Target, ribosomal silencing factor RsfS from Eubacteriales: MEIKEKLEIIQNAIEAKKGFDIDTIFIGEKSSIADYFVICSANNKSQAESIMDEVDEKLAVQGILPRRVEGKVTSNWIIMDYEDIIVHIFLSDDREYYNLERLWKNLEIESEE

Starting minibinder, 75 residues: SRIRRRILRRLREIVREAENMTPRELMNALNDFFDEIEGELSDEDLIFFPYEMPRAAVRGRAAIEEAERRRRAQQ

Predicted starting complex, target first:
């Protein structure tokens, strides 16, 4: 499956469960670790779990399973590692409070240089 | 690389200590470490840190909540 198709499935799954502030960041030119980060917010733990479950289900139907999922127990920050795409699901309060978004925004500098 | 091993060592130390922190203290420790090391990172190493630090944050938060559950279960 092409990576753009995987991204679309992930984005649609997040939107279907009302995830918001969705950022998709290409990182593949700077790293072989992954090609994309997909980042979104949820209003509460139940919604974060719903988003995680929807992403998991929609990709599983395509035969795509995560290499690793972390943060399921706490659900305040869930990381789904699909190897070429890493999905981050935050509680929105934690996302702003911890100021960790600067990590991805600084990465995004895909300058021509 | 030496910088990547240094990063992993420090992140593991912070995670080991996390059960004795508040969530705020955990994130302050991680942010302070990032501020300390950010200027030393090459472009190639820039992606390594943003990949590893979130995982440490998630693991540390899980340790805090597990410790909280254990304390409540003993009441």
């Amino acid at each position: 499956m092409e990576i753009k198709e995987k991204l679309e499935i992930i984005q649609n799954a997040i939107e279907a469960k009302k995830g918001f502030d969705i950022d998709t960041i290409f990182i593949g030119e700077k790293s072989s670790i992954a090609d994309y980060f997909v980042i979104c917010s949820a209003n509460n733990k139940s919604q974060a779990e719903s988003i995680m479950d929807e992403v998991d289900e929609k990709l599983a139907v395509q035969g795509i399973l995560p290499r690793r999922v972390e943060g399921k127990v706490t659900s305040n920050w869930i990381i789904m590692d699909y190897e070429d795409i890493i999905v981050h699901i935050f509680l929105s309060d934690d996302r702003e409070y911890y100021n960790l978004e600067r990590l991805w925004k600084n990465l995004e500098i895909e300058s021509e240089e | 690389s030496r910088i990547r091993r240094r990063i992993l060592r420090r992140l593991r130390e912070i995670v080991r200590e996390a059960e004795n922190m508040t969530p705020r203290e955990l994130m302050n420790a991680l942010n302070d470490f990032f501020d300390e090391i950010e200027g030393e990172l090459s472009d190639e190493d820039l992606i390594f840190f943003p990949y590893e630090m979130p995982r440490a944050a998630v693991r540390g938060r899980a340790a805090i909540e597990e410790a909280e559950r254990r304390r409540r279960a003993q009441q």

All structures and binding changes described here are computed predictions, not measurements.

## Round 1: positions 49 and 59

With the starting design as the baseline, the binder replacements Phe49→Ile and Arg59→Tyr sharply lower predicted affinity. In the starting binder's third helix, Phe49 rests against target Leu103, and Arg59 forms a salt bridge with target Glu70 while lying near target Arg68. The variant cannot be placed reliably on the target, so its contacts are unknown. The smaller hydrophobic side chain, the missing charge or both may be responsible. The starting design remains the running best.

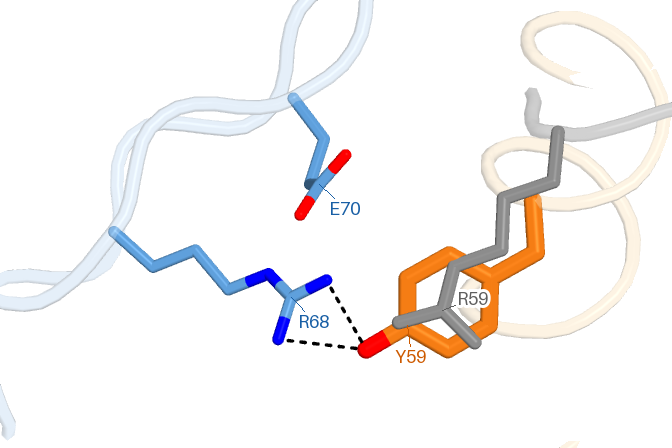
Arg59→Tyr beside target Arg68 and Glu70, with the old side chain in gray, the new one in orange and target residues in blue. Throughout, dashed lines are the polar contacts of just the one model drawn; only those that persist from model to model count as bonds in the text.

## Round 2: positions 31 and 35

The sequence containing Asn31→Gln and Asp35→Ala is predicted to bind more loosely. In the binder's second helix, Asn31 hydrogen-bonds to the backbone of target Tyr98, and Asp35 pairs with target Arg102. Alanine cannot form that salt bridge, and glutamine moves the amide farther out, but the variant's placement is too uncertain to show which matters. Neither replacement is kept.

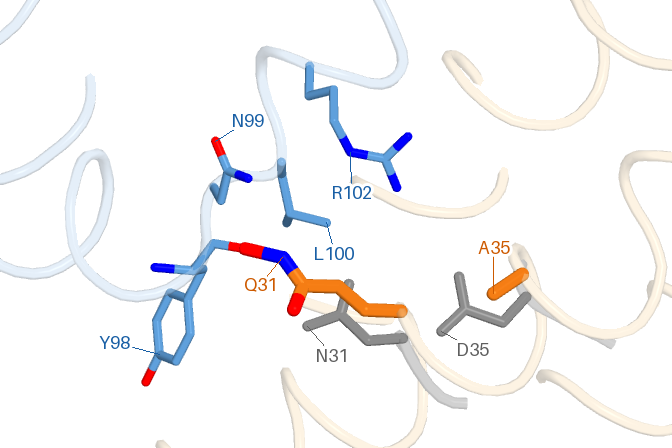
Asn31→Gln and Asp35→Ala with target Tyr98, Asn99, Leu100 and Arg102.

## Round 3: position 31

Following Asn31→Tyr, the modelled complex shows severely impaired binding. The replacement removes the amide that bonds to the backbone of target Tyr98. No dependable binding geometry emerges, so the contacts do not explain why tyrosine fares so poorly. The starting design is retained.

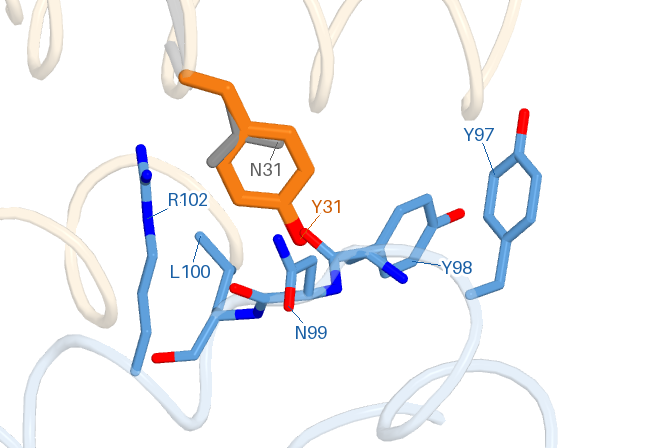
Asn31→Tyr laid onto the earlier design's pose, near target Tyr97, Tyr98, Asn99, Leu100 and Arg102.

## Round 4: positions 50 and 55

After Pro50→Leu and Arg55→Tyr, the binder is expected to bind much more tightly. Binder Pro50 touches target Leu103 and Leu107, whereas leucine also reaches target Phe37 and Trp104. Binder Arg55 pairs with target Glu70 but sits near the positive charge of target Arg68; tyrosine lies against both of these and target Ile79. Elsewhere, binder Asp43 and Ile47 gain contact with target Lys30, and binder Met53 with target Trp77.

Leucine plausibly fills the hydrophobic patch better and suits the third helix more than proline, while tyrosine may trade charge repulsion for packing. Their contributions cannot be separated, and both are carried forward in the new running best.

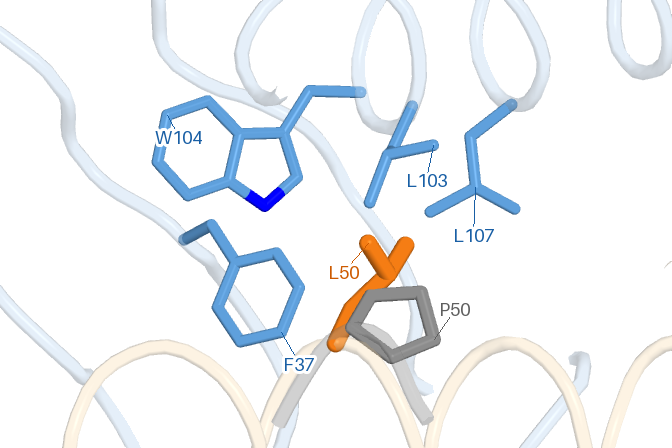
Pro50→Leu with target Phe37, Leu103, Trp104 and Leu107.

## Round 5: position 58

Val58→Ala gives what is predicted to be a far poorer binder than the running best. From the third helix, valine meets target Glu70, Trp77 and Ile79, but alanine reaches only Glu70. Binder Met53 also loses target Leu100, and binder Arg59 loses its salt bridge. Valine's branched side chain appears necessary to cover this largely hydrophobic part of the target's strands, and it stays.

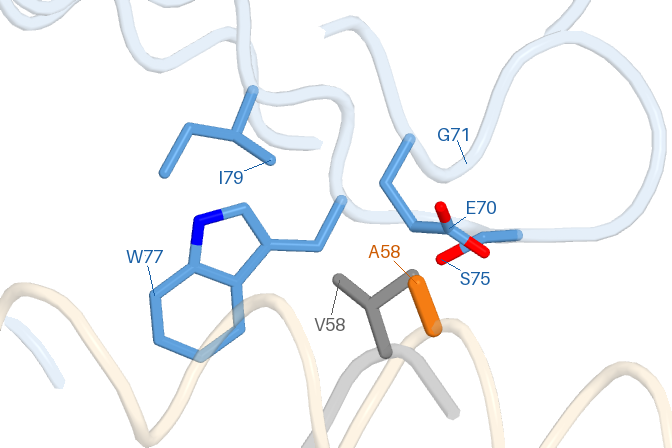
Val58→Ala with target Glu70, Trp77 and Ile79.

## Round 6: positions 31 and 55

Relative to the running best, Asn31→Glu with Tyr55→Trp greatly lowers computed affinity. Binder Asn31, which now only grazes target Asn99, Leu100 and Arg102, gives way to a glutamate that forms a salt bridge with Arg102. Binder Trp55 keeps the tyrosine's partners and adds target Asp81. These apparent gains do not explain the result, and they show that added contacts need not improve a design. Both replacements are dropped.

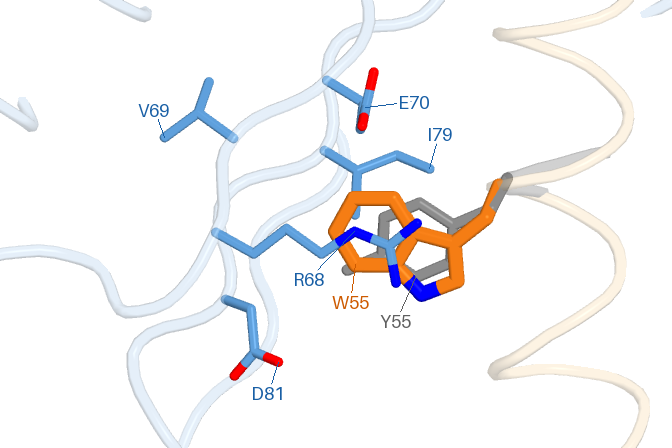
Tyr55→Trp with target Arg68, Glu70, Ile79 and Asp81.

## Round 7: position 9

The sequence containing Arg9→Glu is predicted to bind about as tightly as the running best. Position 9 lies in the binder's first helix, where neither side chain makes lasting contact with the target, which probably explains why a charge reversal is tolerated. Binder Arg24, Glu38 and Arg61 pick up contacts with target Tyr97, Arg102 and Thr74, respectively, without evident benefit. The replacement is not adopted.

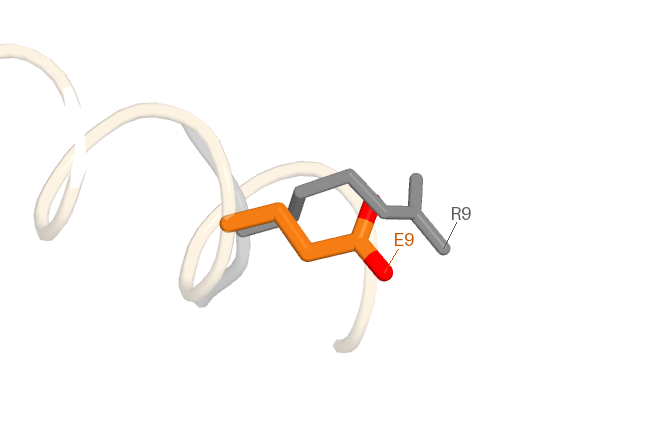
Arg9→Glu, with no target residue close enough to be drawn.

## Round 8: position 53

Following Met53→Ile, the complex shows much weaker predicted binding. Methionine extends from the third helix to target Trp77 and Leu100, whereas isoleucine loses both and merely brushes target Leu103. A long, flexible side chain seems able to reach a surface that a shorter, β-branched one cannot, although both are hydrophobic. The binder keeps Met53.

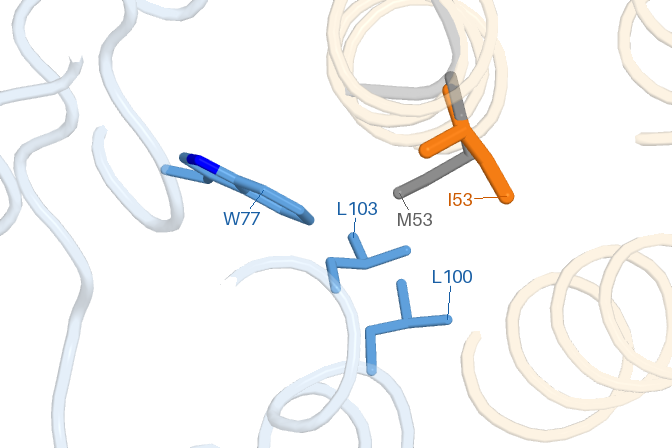
Met53→Ile with target Trp77, Leu100 and Leu103.

## Round 9: positions 48 and 55

After Phe48→Trp and Tyr55→Arg, the binder is expected to bind far more loosely. Either ring at binder position 48 lies against target Ile33. The restored Arg55 again pairs with target Glu70 at the price of approaching target Arg68. Binder Met53 loses target Trp77 and Leu100, and binder Pro54 loses target Ile79. The result fits a preference for tyrosine at position 55, although the larger ring at 48 may contribute. The running best is unchanged.

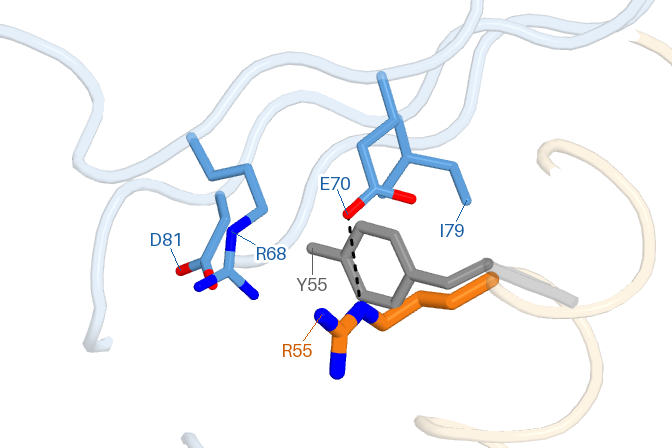
Tyr55→Arg with target Arg68, Glu70, Ile79 and Asp81.

## Round 10: position 51

Tyr51→Leu yields a much poorer predicted binder than the running best. This third-helix tyrosine sets its ring against target Ile33 and Ile86 and hydrogen-bonds to target Asp81. Leucine keeps Ile33 and meets target Phe37, but loses the other partners. The site appears to reward a long aromatic side chain with a polar tip over hydrophobic bulk alone, and tyrosine is retained.

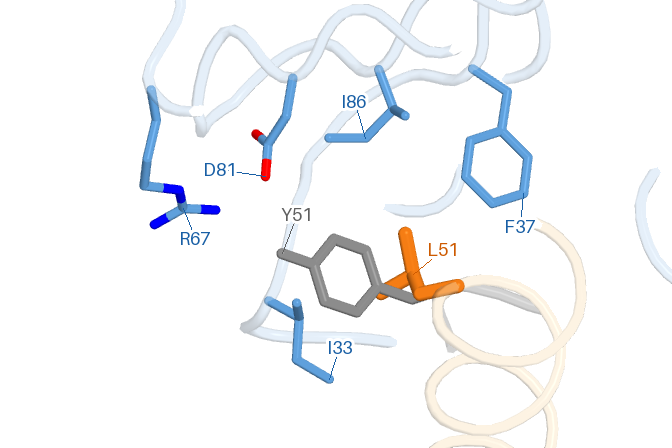
Tyr51→Leu with target Ile33, Phe37, Asp81 and Ile86.

## Round 11: position 31

Against the running best, Asn31→Trp raises predicted affinity. Where asparagine makes only glancing contact, tryptophan hydrogen-bonds to the backbone of target Tyr98 and lies against target Arg102. Binder Pro23, Arg24 and Pro54 gain contacts with target Tyr98, Tyr97 and Leu103, respectively, while binder Phe34 loses target Leu103 and binder Met53 loses target Leu100.

The indole may suit this site because it combines an NH donor with a broad face for the arginine. Aromatic character alone may not suffice, given round 3, although tyrosine is tested there in a different background. Trp31 joins Leu50 and Tyr55 in the running best.

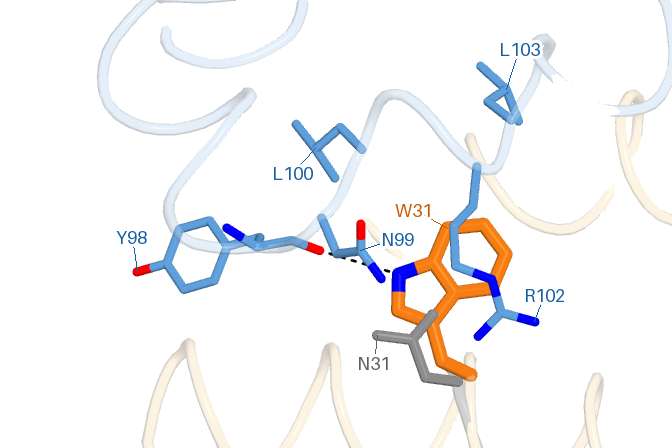
Asn31→Trp with target Tyr98, Asn99, Leu100, Arg102 and Leu103.

## Round 12: position 51

The sequence containing Tyr51→Gln is modelled as binding much more loosely. Like leucine, glutamine touches target Ile33 and Phe37 but misses target Ile86 and the hydrogen bond to target Asp81. Binder Pro23, Arg24 and Phe48 lose interactions too, and new ones from binder Trp31 and Arg61 evidently do not compensate. Polarity without the ring seems no substitute for tyrosine, which stays.

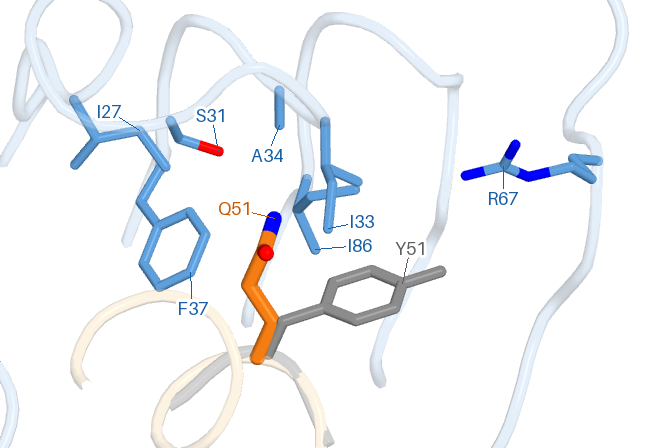
Tyr51→Gln with target Ile33, Phe37 and Ile86.

## Round 13: positions 50 and 59

Following Leu50→Trp and Arg59→Asn, the complex shows impaired predicted binding. Tryptophan meets the same target residues as leucine, namely Phe37, Leu103 and Leu107. Asparagine hardly reaches target Arg68 and Glu70, so the salt bridge disappears along with the nearby like charge. Binder Pro23, Pro54 and Arg61 also lose contacts. Crowding at position 50 or the lost ion pair could account for the decline, and neither replacement is kept.

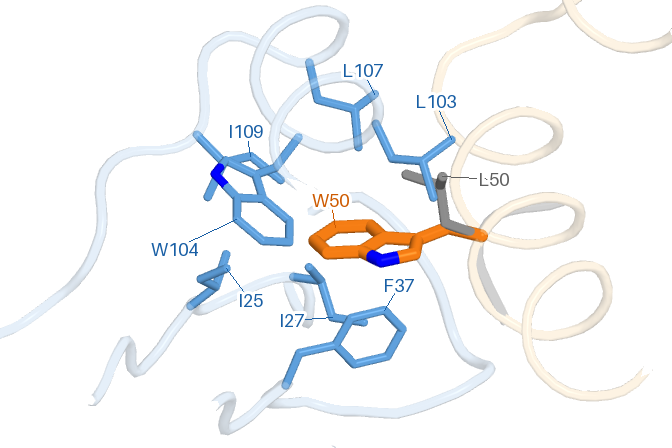
Leu50→Trp with target Phe37, Leu103, Trp104 and Leu107.

## Round 14: position 35

After Asp35→Ala, the binder is expected to bind more loosely. The salt bridge with target Arg102 is lost, and alanine instead touches target Asn106 as the binder shifts on the target. Binder Arg24 leaves target Tyr97, while binder Pro23 and Met27 move against it. Made alone here, unlike in round 2, the replacement suggests that the ion pair helps hold the second helix in place. The binder keeps Asp35.

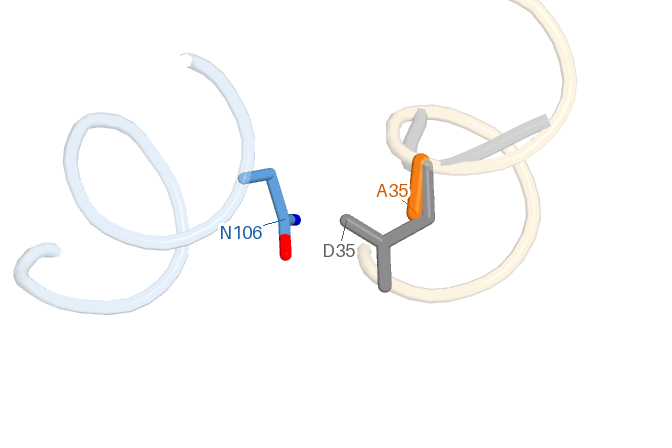
Asp35→Ala beside target Asn106, with the old binder laid onto the new pose.

## Round 15: positions 43 and 51

Asp43→Asn with Tyr51→Gln is predicted to make a far poorer binder than the running best. Binder Asp43 touches target Lys30 and lies near the like-charged target Glu110; asparagine removes that charge but scarcely reaches the lysine. Binder Gln51 retains only target Ile33, and binder Ile47, Pro54 and Arg61 lose contacts. Tyr51→Gln alone produces a large decline in round 12 and could explain this one, leaving the effect of Asp43→Asn unresolved. Both are discarded.

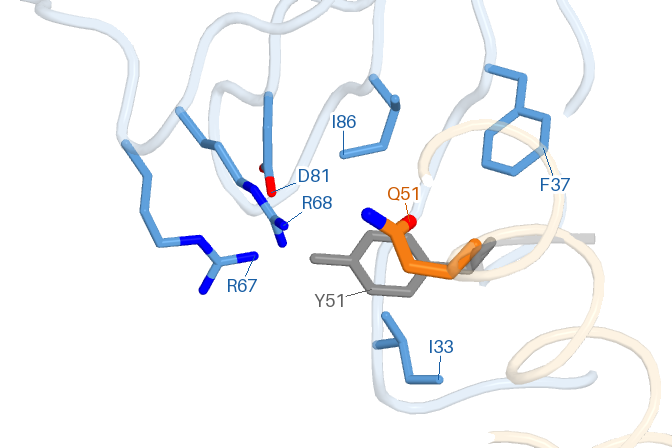
Tyr51→Gln with target Ile33, Phe37, Asp81 and Ile86.

## Round 16: positions 23 and 48

With the running best as the baseline, Pro23→Val and Phe48→Tyr lower computed affinity. Valine in the second helix still meets target Tyr98, and tyrosine in the third still meets target Ile33. Binder Pro54 loses target Ile79, but the contacts otherwise offer little explanation. Neither replacement is carried forward.

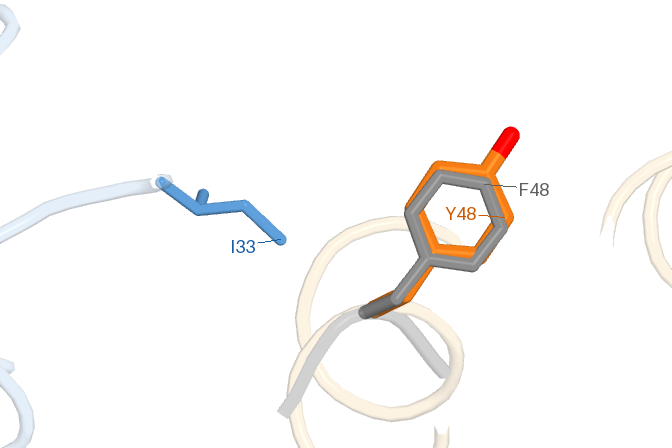
Phe48→Tyr beside target Ile33.

## Final design and target preferences

The overall best is the design from round 11, which carries Asn31→Trp, Pro50→Leu and Arg55→Tyr. Its interface is confidently modelled, and it is predicted to bind far better than the starting design.

Final sequence: SRIRRRILRRLREIVREAENMTPRELMNALWDFFDEIEGELSDEDLIFFLYEMPYAAVRGRAAIEEAERRRRAQQ

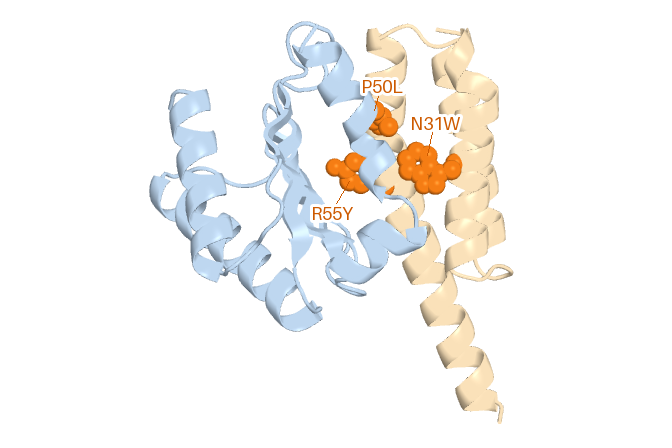
The whole final complex, with the target in pale blue, the binder in pale orange and the side chains that differ from the start as orange spheres.

The predictions favor a largely hydrophobic face on the binder's third helix. The clearest preferences are Tyr51, offering a ring to target Ile33 and Ile86 and a hydroxyl to target Asp81; a long, flexible Met53 against target Trp77; and a branched Val58 over target Trp77 and Ile79. Binder Leu50 and Tyr55 are favored as a pair, the first against target Phe37, Leu103 and Leu107 and the second across target Arg68, Glu70 and Ile79. On the second helix, the predictions favor Trp31 for the backbone of target Tyr98 and the side chain of target Arg102, with an acidic Asp35 to pair with that arginine.

They disfavor leucine or glutamine at binder position 51, isoleucine at 53, alanine at 35 or 58 and, in the starting background, tyrosine at 31. Larger rings at 48, tryptophan at 50 or 55 and removal of Arg59 also accompany weaker predicted binding, though each is tested only alongside another replacement.